# Shaping a nanobody interface with nucleoside 2-deoxyribosyltransferase

The target was nucleoside 2-deoxyribosyltransferase from Candidatus Saccharibacteria.

Target sequence: MKILVSASMRHADKFAALQELLEAAGYQATMPQTEERLTKRQYIDEHMSRLQDSNALLLANFDDERGDGYIGASCFFEAGWAFALGKPVYALRPIDAKSPFAEDLMAIDCTVINGDMSKIKGGIDE

Starting nanobody, numbered sequentially: DVQLQASGGGSVQAGGSLRLSCVASQNLSSFTIIGWYRQVPGSQRERVALIFDEFLVYAGSVEGRFTISRDNAKNSIYLQMNNLKPEDSAVYYCRAKRKTEYWGQGTQVTVSS

A model of the two together, with the target as the first chain:
């Protein structure tokens, strides 16, 4: 099972640990990447191609100065794409009910895993 | 560069308890994974209990019996092990990871039936 991780690059120092935990649970994890040569549109196109090649999206909404479980506009945009492609959406941490995105994320059945990678596997049991 | 010193192992009868400690040479708050692994001879190290960022993550075989905690003021992590079983016998290692990883020297836990 291939999982694309959507996260702010300000958390890049946490990506190796997150990837390790996902791989230990039996998933193939793709982490966010920075490519300084790409325009914003080229970055979006490349990331959407990776999403299309993945089975699920994980929103790695680590706490930061913007708030607990913060989901920015770019991550929410990607969740909308995942939903449109029929791919399940997960969140690492609870989503603040006051977020402008909380209602929509709940409506597309975004599943909060609270750091438990086995909850992703439970959604794809065949 | 980070030294981890594990202690608290020993021998105990099944049903008993032990508390492991791991003291770090520097503050642990910057590490994304800190926690405990265990190994029996001839096997790979397996996860026991981790603090991943702020999440407590337990192996299924120890959930409800073991409790991981930390004390950042003492640069320490702990593993409270209750209702110990013979299959919990292993060398227990503490670990701290950010980009690189550091391991303690291990402490032996032996549970007799």
């Amino acid at each position: 099972m291939k999982i694309l991780v959507s996260a702010s690059m300000r958390h890049a120092d946490k990506f190796a640990a997150l990837q390790e935990l996902l791989e230990a649970a039996g998933y193939q994890a793709t982490m966010p990447q920075t490519e300084e040569r790409l325009t914003k549109r080229q970055y979006i196109d490349e990331h959407m191609s990776r999403l299309q090649d993945s089975n699920a999206l994980l929103l790695a909404n680590f706490d930061d100065e913007r708030g607990d479980g913060y989901i920015g506009a770019s991550c929410f945009f990607e969740a909308g794409w995942a939903f449109a492609l029929g791919k399940p959406v997960y969140a690492l941490r609870p989503i603040d009910a006051k977020s402008p995105f909380a209602e929509d994320l709940m409506a597309i059945d975004c599943t909060v895993i609270n750091g438990d990678m086995s909850k992703i596997k439970g959604g794809i049991d065949e | 560069d980070v030294q981890l010193q594990a202690s608290g192992g020993g021998s105990v009868q099944a049903g008993g308890s032990l508390r492991l400690s791991c003291v770090a040479s520097q503050n642990l708050s910057s590490f994304t994974i800190i926690g405990w692994y265990r190994q029996v001879p001839g096997s790979q190290r397996e996860r026991v209990a981790l603090i991943f960022d702020e999440f407590l993550v337990y192996a299924g075989s120890v959930e409800g019996r073991f409790t991981i905690s930390r004390d950042n003021a003492k640069n320490s992590i702990y593993l409270q092990m209750n209702n110990l079983k013979p299959e919990d016998s292993a060398v227990y290692y503490c670990r701290a990871k950010r980009k690189t990883e550091y391991w303690g020297q291990g402490t032996q836990v032996t549970v007799s039936s």

All structures and binding outcomes here were computed, and none was measured experimentally.

## CDR2 and its neighbouring loops

The first variant, p.Thr32Phe + p.Phe52Ser + p.Glu54Asn + p.Arg98Ser, was predicted to bind worse than the start. Binder Phe52 had covered target Ala17, Leu18, Leu21 and Phe62, whereas serine reached only Leu21, and binder Phe32 took over that patch in a shifted pose. Binder Asn54 traded a salt bridge with target Arg93 for hydrogen bonds to target Asn114 and Gly115. The new contacts apparently did not repay the losses.

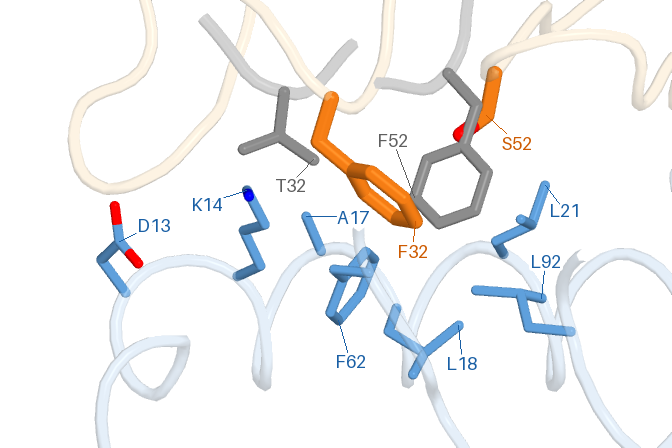
Binder p.Thr32Phe + p.Phe52Ser near target Ala17, Leu21 and Phe62, with old side chains gray, new ones orange and target residues blue. In every panel, a dashed line is a polar contact in that particular model; the description keeps to bonds found in a majority of the models.

Next, p.Asp53Trp + p.Glu54Gln + p.Lys97Tyr impaired predicted binding, so the start remained the running best. Binder Trp53 lay against target Lys14, Phe62, Asp63 and Arg93, but removing both acids erased the salt bridges to that lysine and arginine. Broader packing was probably a poor substitute for paired charges.

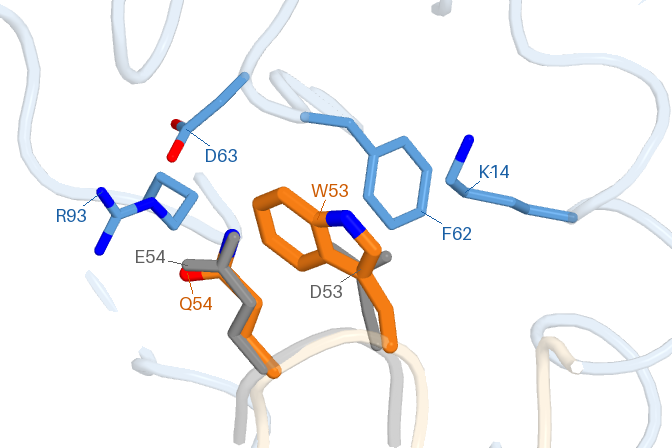
Binder p.Asp53Trp + p.Glu54Gln beside target Lys14, Phe62, Asp63 and Arg93.

With p.Ile34Phe + p.Phe52Met + p.Asp53Glu + p.Val57Asp, modelled engagement of the target intensified, and all four mutations were carried forward. The binder's flexible Met52 kept phenylalanine's partners and added target Lys14, with which binder Glu53 preserved the salt bridge. Binder Asp57 only grazed the target, and Phe34 made no lasting contact. Binder Thr32 lost its packing, but Ile33, Arg47 and Leu50 gained contacts with target Glu20, Ala24 and Leu21, respectively. No single mutation could be credited.

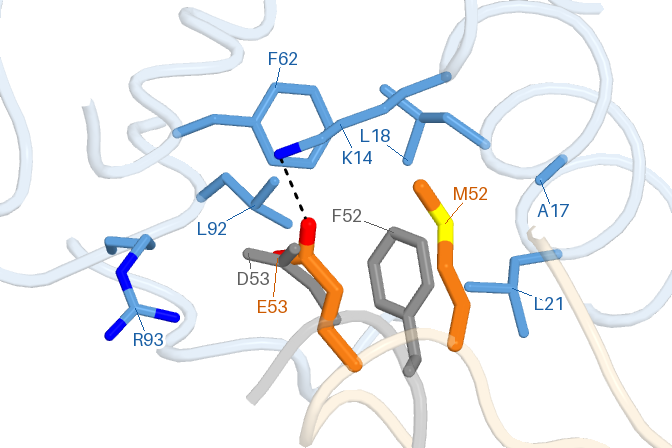
Binder p.Phe52Met + p.Asp53Glu among target Lys14, Ala17, Leu18, Leu21 and Phe62.

## The target loops around Arg93 and Gly115

After p.Thr32Tyr + p.Leu50Thr + p.Glu54Ile + p.Phe55Met, the modelled interface was plausibly far less stable than the running best's. No reliable binding arrangement emerged, leaving the new contacts unknown. Previously, binder Leu50 had touched target Leu21, binder Glu54 had paired with target Arg93, and binder Phe55 had rested on target Leu92, Arg93 and Gly115.

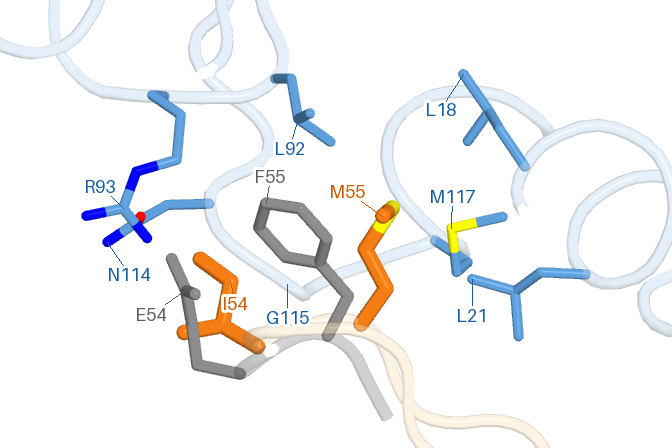
Binder p.Glu54Ile + p.Phe55Met near target Leu92, Arg93 and Gly115.

The computed binding call for p.Ile33Trp + p.Glu53Gln + p.Phe55Met was a large loss. The nanobody could not be placed with confidence. Glutamine lacked the charge that had paired with target Lys14, methionine removed an aromatic face, and tryptophan may have crowded target Ala17 and Glu20.

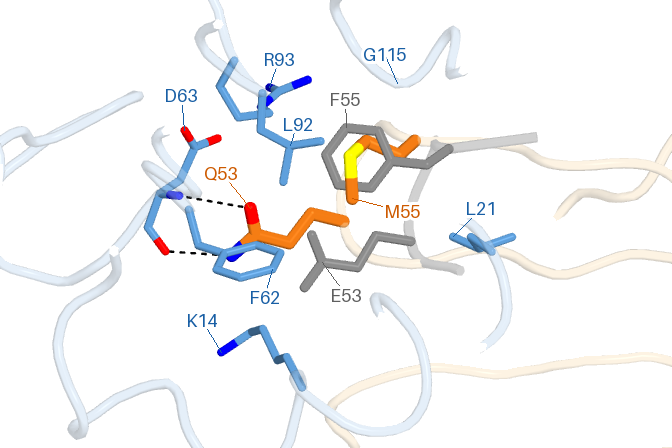
Binder p.Glu53Gln + p.Phe55Met with target Lys14, Phe62, Leu92 and Arg93.

Once p.Ser30Ile + p.Leu56Thr + p.Thr100Gly was introduced, the nanobody was expected to bind better, and this became the running best. Binder positions 30 in CDR1 and 100 in CDR3 had no persistent contacts before or after, while Thr56 newly brushed target Leu21 and Gly115. Binder Asp57 settled against target Ala24 and Ala25, suggesting an indirect benefit, since the mutated residues' own contacts explained little.

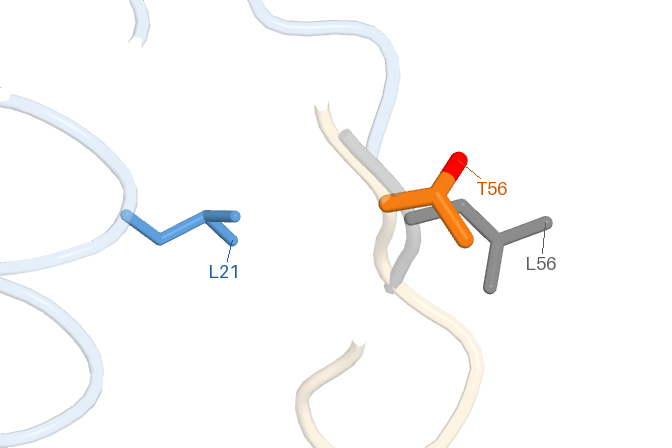
Binder p.Leu56Thr beside target Leu21.

The pair p.Met52Val + p.Phe55His was worth a look because it sharply impaired predicted binding with only two changes. No dependable pose was found. Short, branched valine probably could not span target Lys14, Ala17, Leu18 and Phe62 as methionine had. Histidine kept a ring, but a smaller, more polar one, perhaps ill suited to target Phe62 and Leu92.

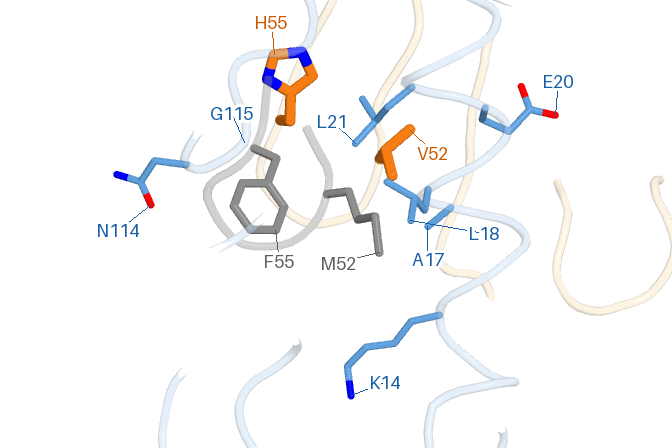
Binder p.Met52Val + p.Phe55His near target Lys14, Leu18, Leu21 and Gly115.

## The target helix at Glu20 and Leu21, and the adjoining loops

With p.Ile33Ser + p.Leu50Phe + p.Phe55Met, predicted engagement waned greatly. Binder Ile33 had packed against target Ala17 and Glu20, whereas serine only skimmed Ala17. Binder Phe50 spread onto both, while Met55 gained target Leu21 but gave up target Phe62 and Arg93. Even a new salt bridge from binder Arg47 to target Glu20 did not appear to compensate.

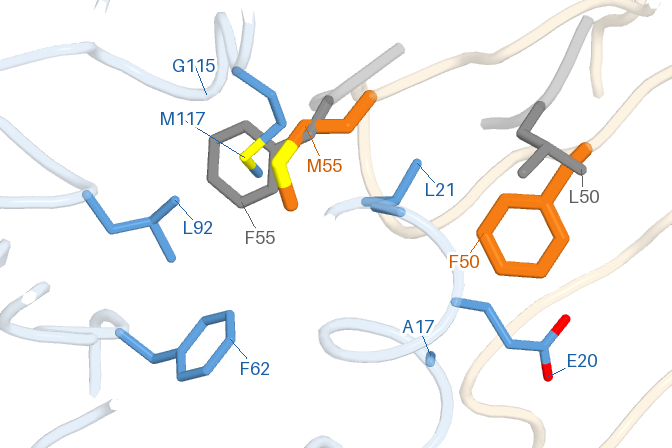
Binder p.Leu50Phe + p.Phe55Met among target Glu20, Leu21, Phe62 and Leu92.

The computed interface after p.Thr32Pro + p.Ile33Met + p.Phe55Asp + p.Arg95Ser was plausibly much less stable, and its geometry was unresolved. Serine could not replace the salt bridge from binder Arg95 in CDR3 to target Glu20. Burying a charged aspartate where phenylalanine had met nonpolar side chains would probably also have been costly.

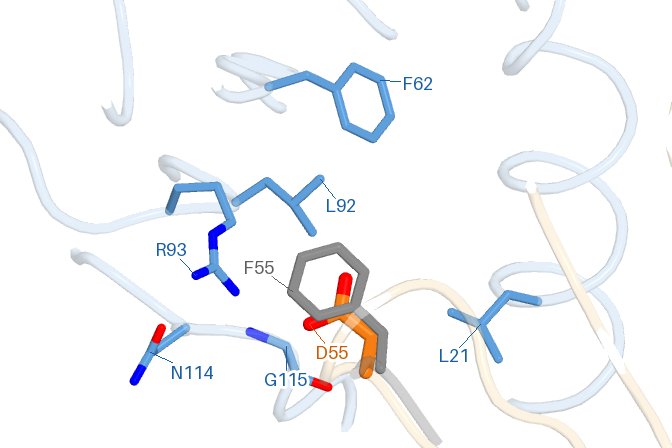
Binder p.Phe55Asp near target Phe62, Leu92, Arg93 and Gly115.

For p.Thr32Met + p.Ile33Arg + p.Phe55Leu + p.Asp57Phe, the binding prediction was a heavy loss, again without a trustworthy pose. Arginine put a long, charged chain where isoleucine had fitted against target Ala17 and Glu20. Leucine kept binder position 55 hydrophobic but lacked its flat ring. The four effects could not be separated.

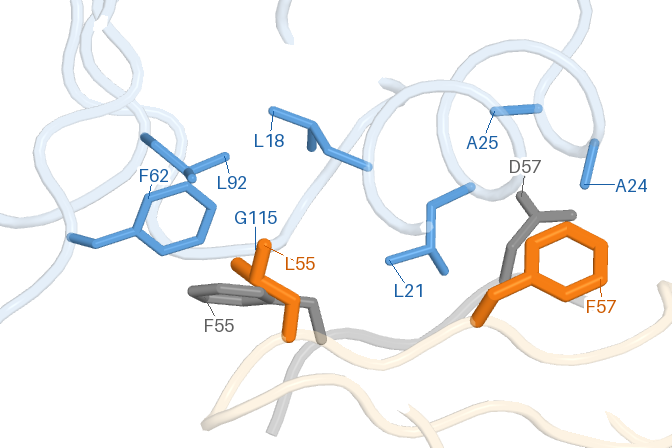
Binder p.Phe55Leu + p.Asp57Phe with target Ala24, Ala25, Phe62 and Leu92.

When p.Leu50Met + p.Phe55Val was made, the nanobody was predicted to bind far worse. Binder Met50 kept target Leu21 and added Glu20, which binder Ile33 released. Binder Val55 picked up target Leu21 and Met117 but lost target Phe62 and Arg93. Methionine at 55 had lost the same two partners, suggesting that the ring's reach mattered beyond hydrophobicity alone.

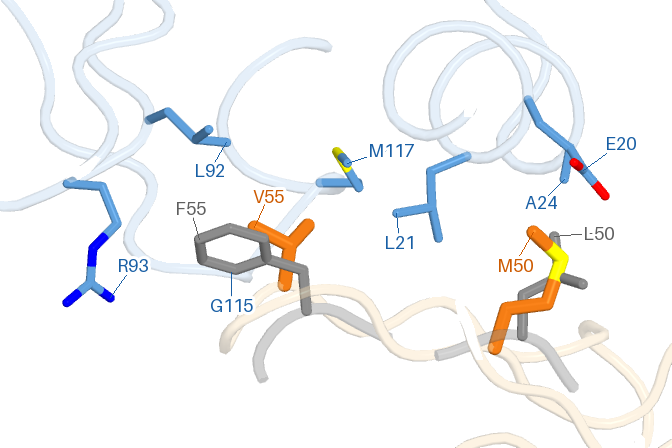
Binder p.Leu50Met + p.Phe55Val beside target Glu20, Leu21, Leu92 and Met117.

## The helical face from target Lys14 to Ala25

The combination p.Met52Ile + p.Glu53Tyr + p.Glu54Asp severely impaired computed binding and yielded no convincing complex. Tyrosine removed an acid that bridged target Lys14 and Arg93 in the running best. Aspartate kept binder position 54 negative but shortened its reach, and branched isoleucine may have fitted less readily than methionine.

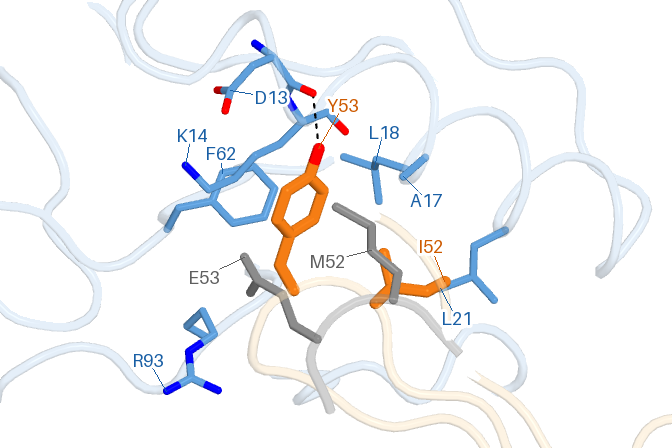
Binder p.Met52Ile + p.Glu53Tyr near target Lys14, Leu18, Phe62 and Arg93.

Predicted engagement by the p.Asp57Phe + p.Arg98Gly variant strengthened, and both mutations joined the running best. Binder Phe57 lay on target Ala24 and Ala25, as aspartate had, while binder position 98 made no regular contact in either form. A nonpolar ring likely suited the alanines' methyl groups better than a carboxylate, although glycine could have helped indirectly.

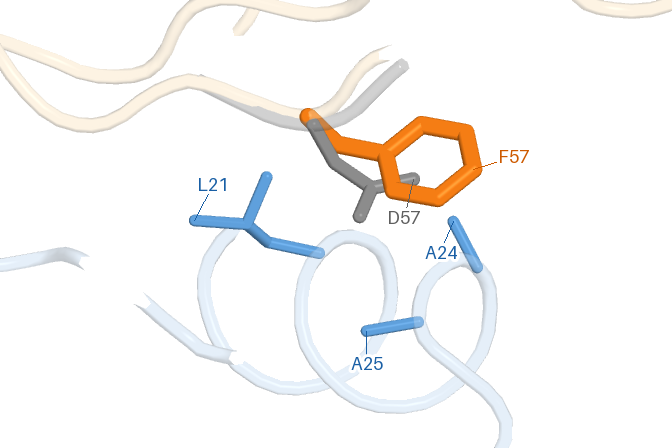
Binder p.Asp57Phe beside target Leu21, Ala24 and Ala25.

Following p.Ile33Leu + p.Leu50Phe, the interface was predicted to be much less stable. Binder Leu33 kept target Glu20 but lost Ala17, while binder Phe50 added target Ala24 and binder Lys97 formed a salt bridge with target Glu20. These modest contact changes did not explain so large a drop.

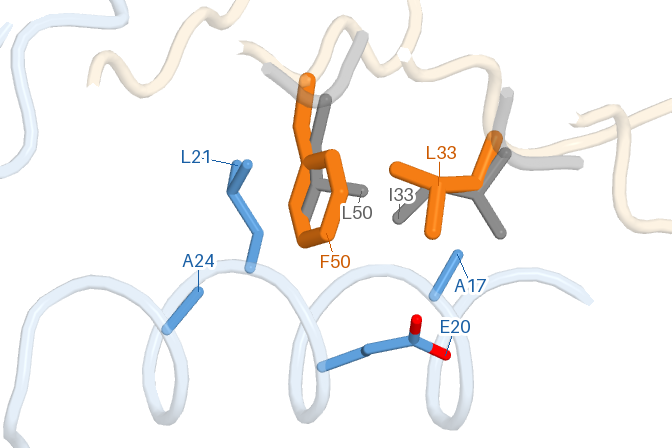
Binder p.Ile33Leu + p.Leu50Phe along target Ala17, Glu20, Leu21 and Ala24.

The modelled binding call for p.Leu50Ile + p.Glu53Ala + p.Glu54Thr was a steep loss, with no reliable placement. Neither alanine nor threonine could sustain the salt bridges to target Lys14 and Arg93. That was a likely cause, though isoleucine may also have disturbed packing against target Leu21.

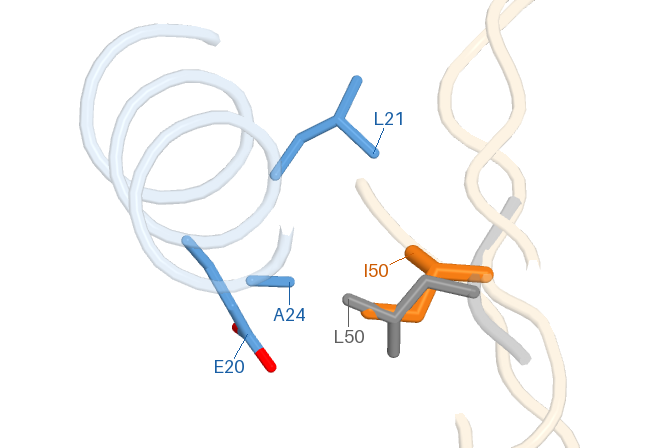
Binder p.Leu50Ile near target Glu20, Leu21 and Ala24.

With p.Leu50Arg + p.Met52Trp + p.Phe55Ser, the nanobody was expected to bind far worse, and its position was uncertain. Three hydrophobic contacts were probably compromised together: arginine brought charge toward target Leu21, tryptophan added bulk near target Leu18, and serine removed the ring lying against the target's loops.

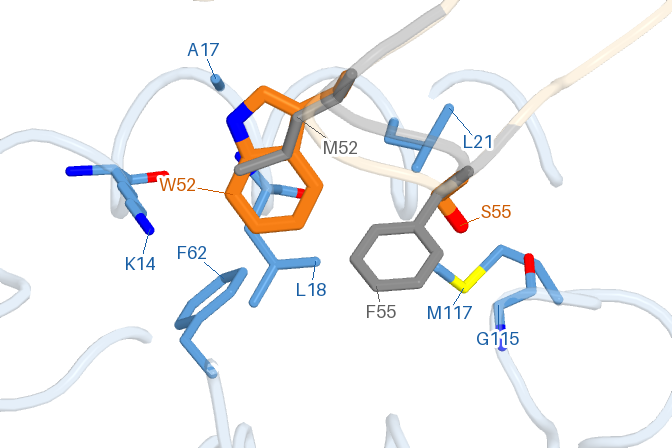
Binder p.Met52Trp + p.Phe55Ser, laid onto the earlier design's pose, with target Leu18, Leu21, Phe62 and Gly115.

## The whole interface

The overall best design carried p.Ser30Ile + p.Ile34Phe + p.Phe52Met + p.Asp53Glu + p.Leu56Thr + p.Val57Phe + p.Arg98Gly + p.Thr100Gly. It was predicted to bind far better than the start, with a confidently modelled interface.

Final sequence: DVQLQASGGGSVQAGGSLRLSCVASQNLSIFTIFGWYRQVPGSQRERVALIMEEFTFYAGSVEGRFTISRDNAKNSIYLQMNNLKPEDSAVYYCRAKGKGEYWGQGTQVTVSS

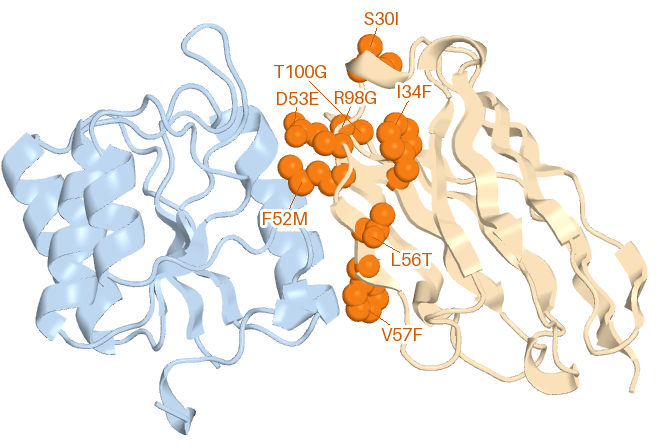
The final complex, with the target pale blue, the binder pale orange and side chains differing from the start as orange spheres.

The predictions favored an interface built mainly on CDR2, with nonpolar side chains of particular shapes. Aromatic binder Phe55 covered target Phe62, Leu92, Arg93, Asn114 and Gly115, while flexible binder Met52 spanned target Lys14, Ala17, Leu18 and Phe62. Along the helix, binder Ile33 met target Ala17 and Glu20, binder Leu50 met target Leu21, and binder Phe57 met target Ala24 and Ala25. Complementary charges completed the site, with binder Glu53, Glu54 and Arg95 pairing with target Lys14, Arg93 and Glu20, respectively.

The predictions disfavored neutralizing those binder charges, placing serine, a branched residue or tryptophan at 52, and replacing Ile33, Leu50 or Phe55, even with similar hydrophobic residues. Because every variant combined mutations, each positional preference remained an inference.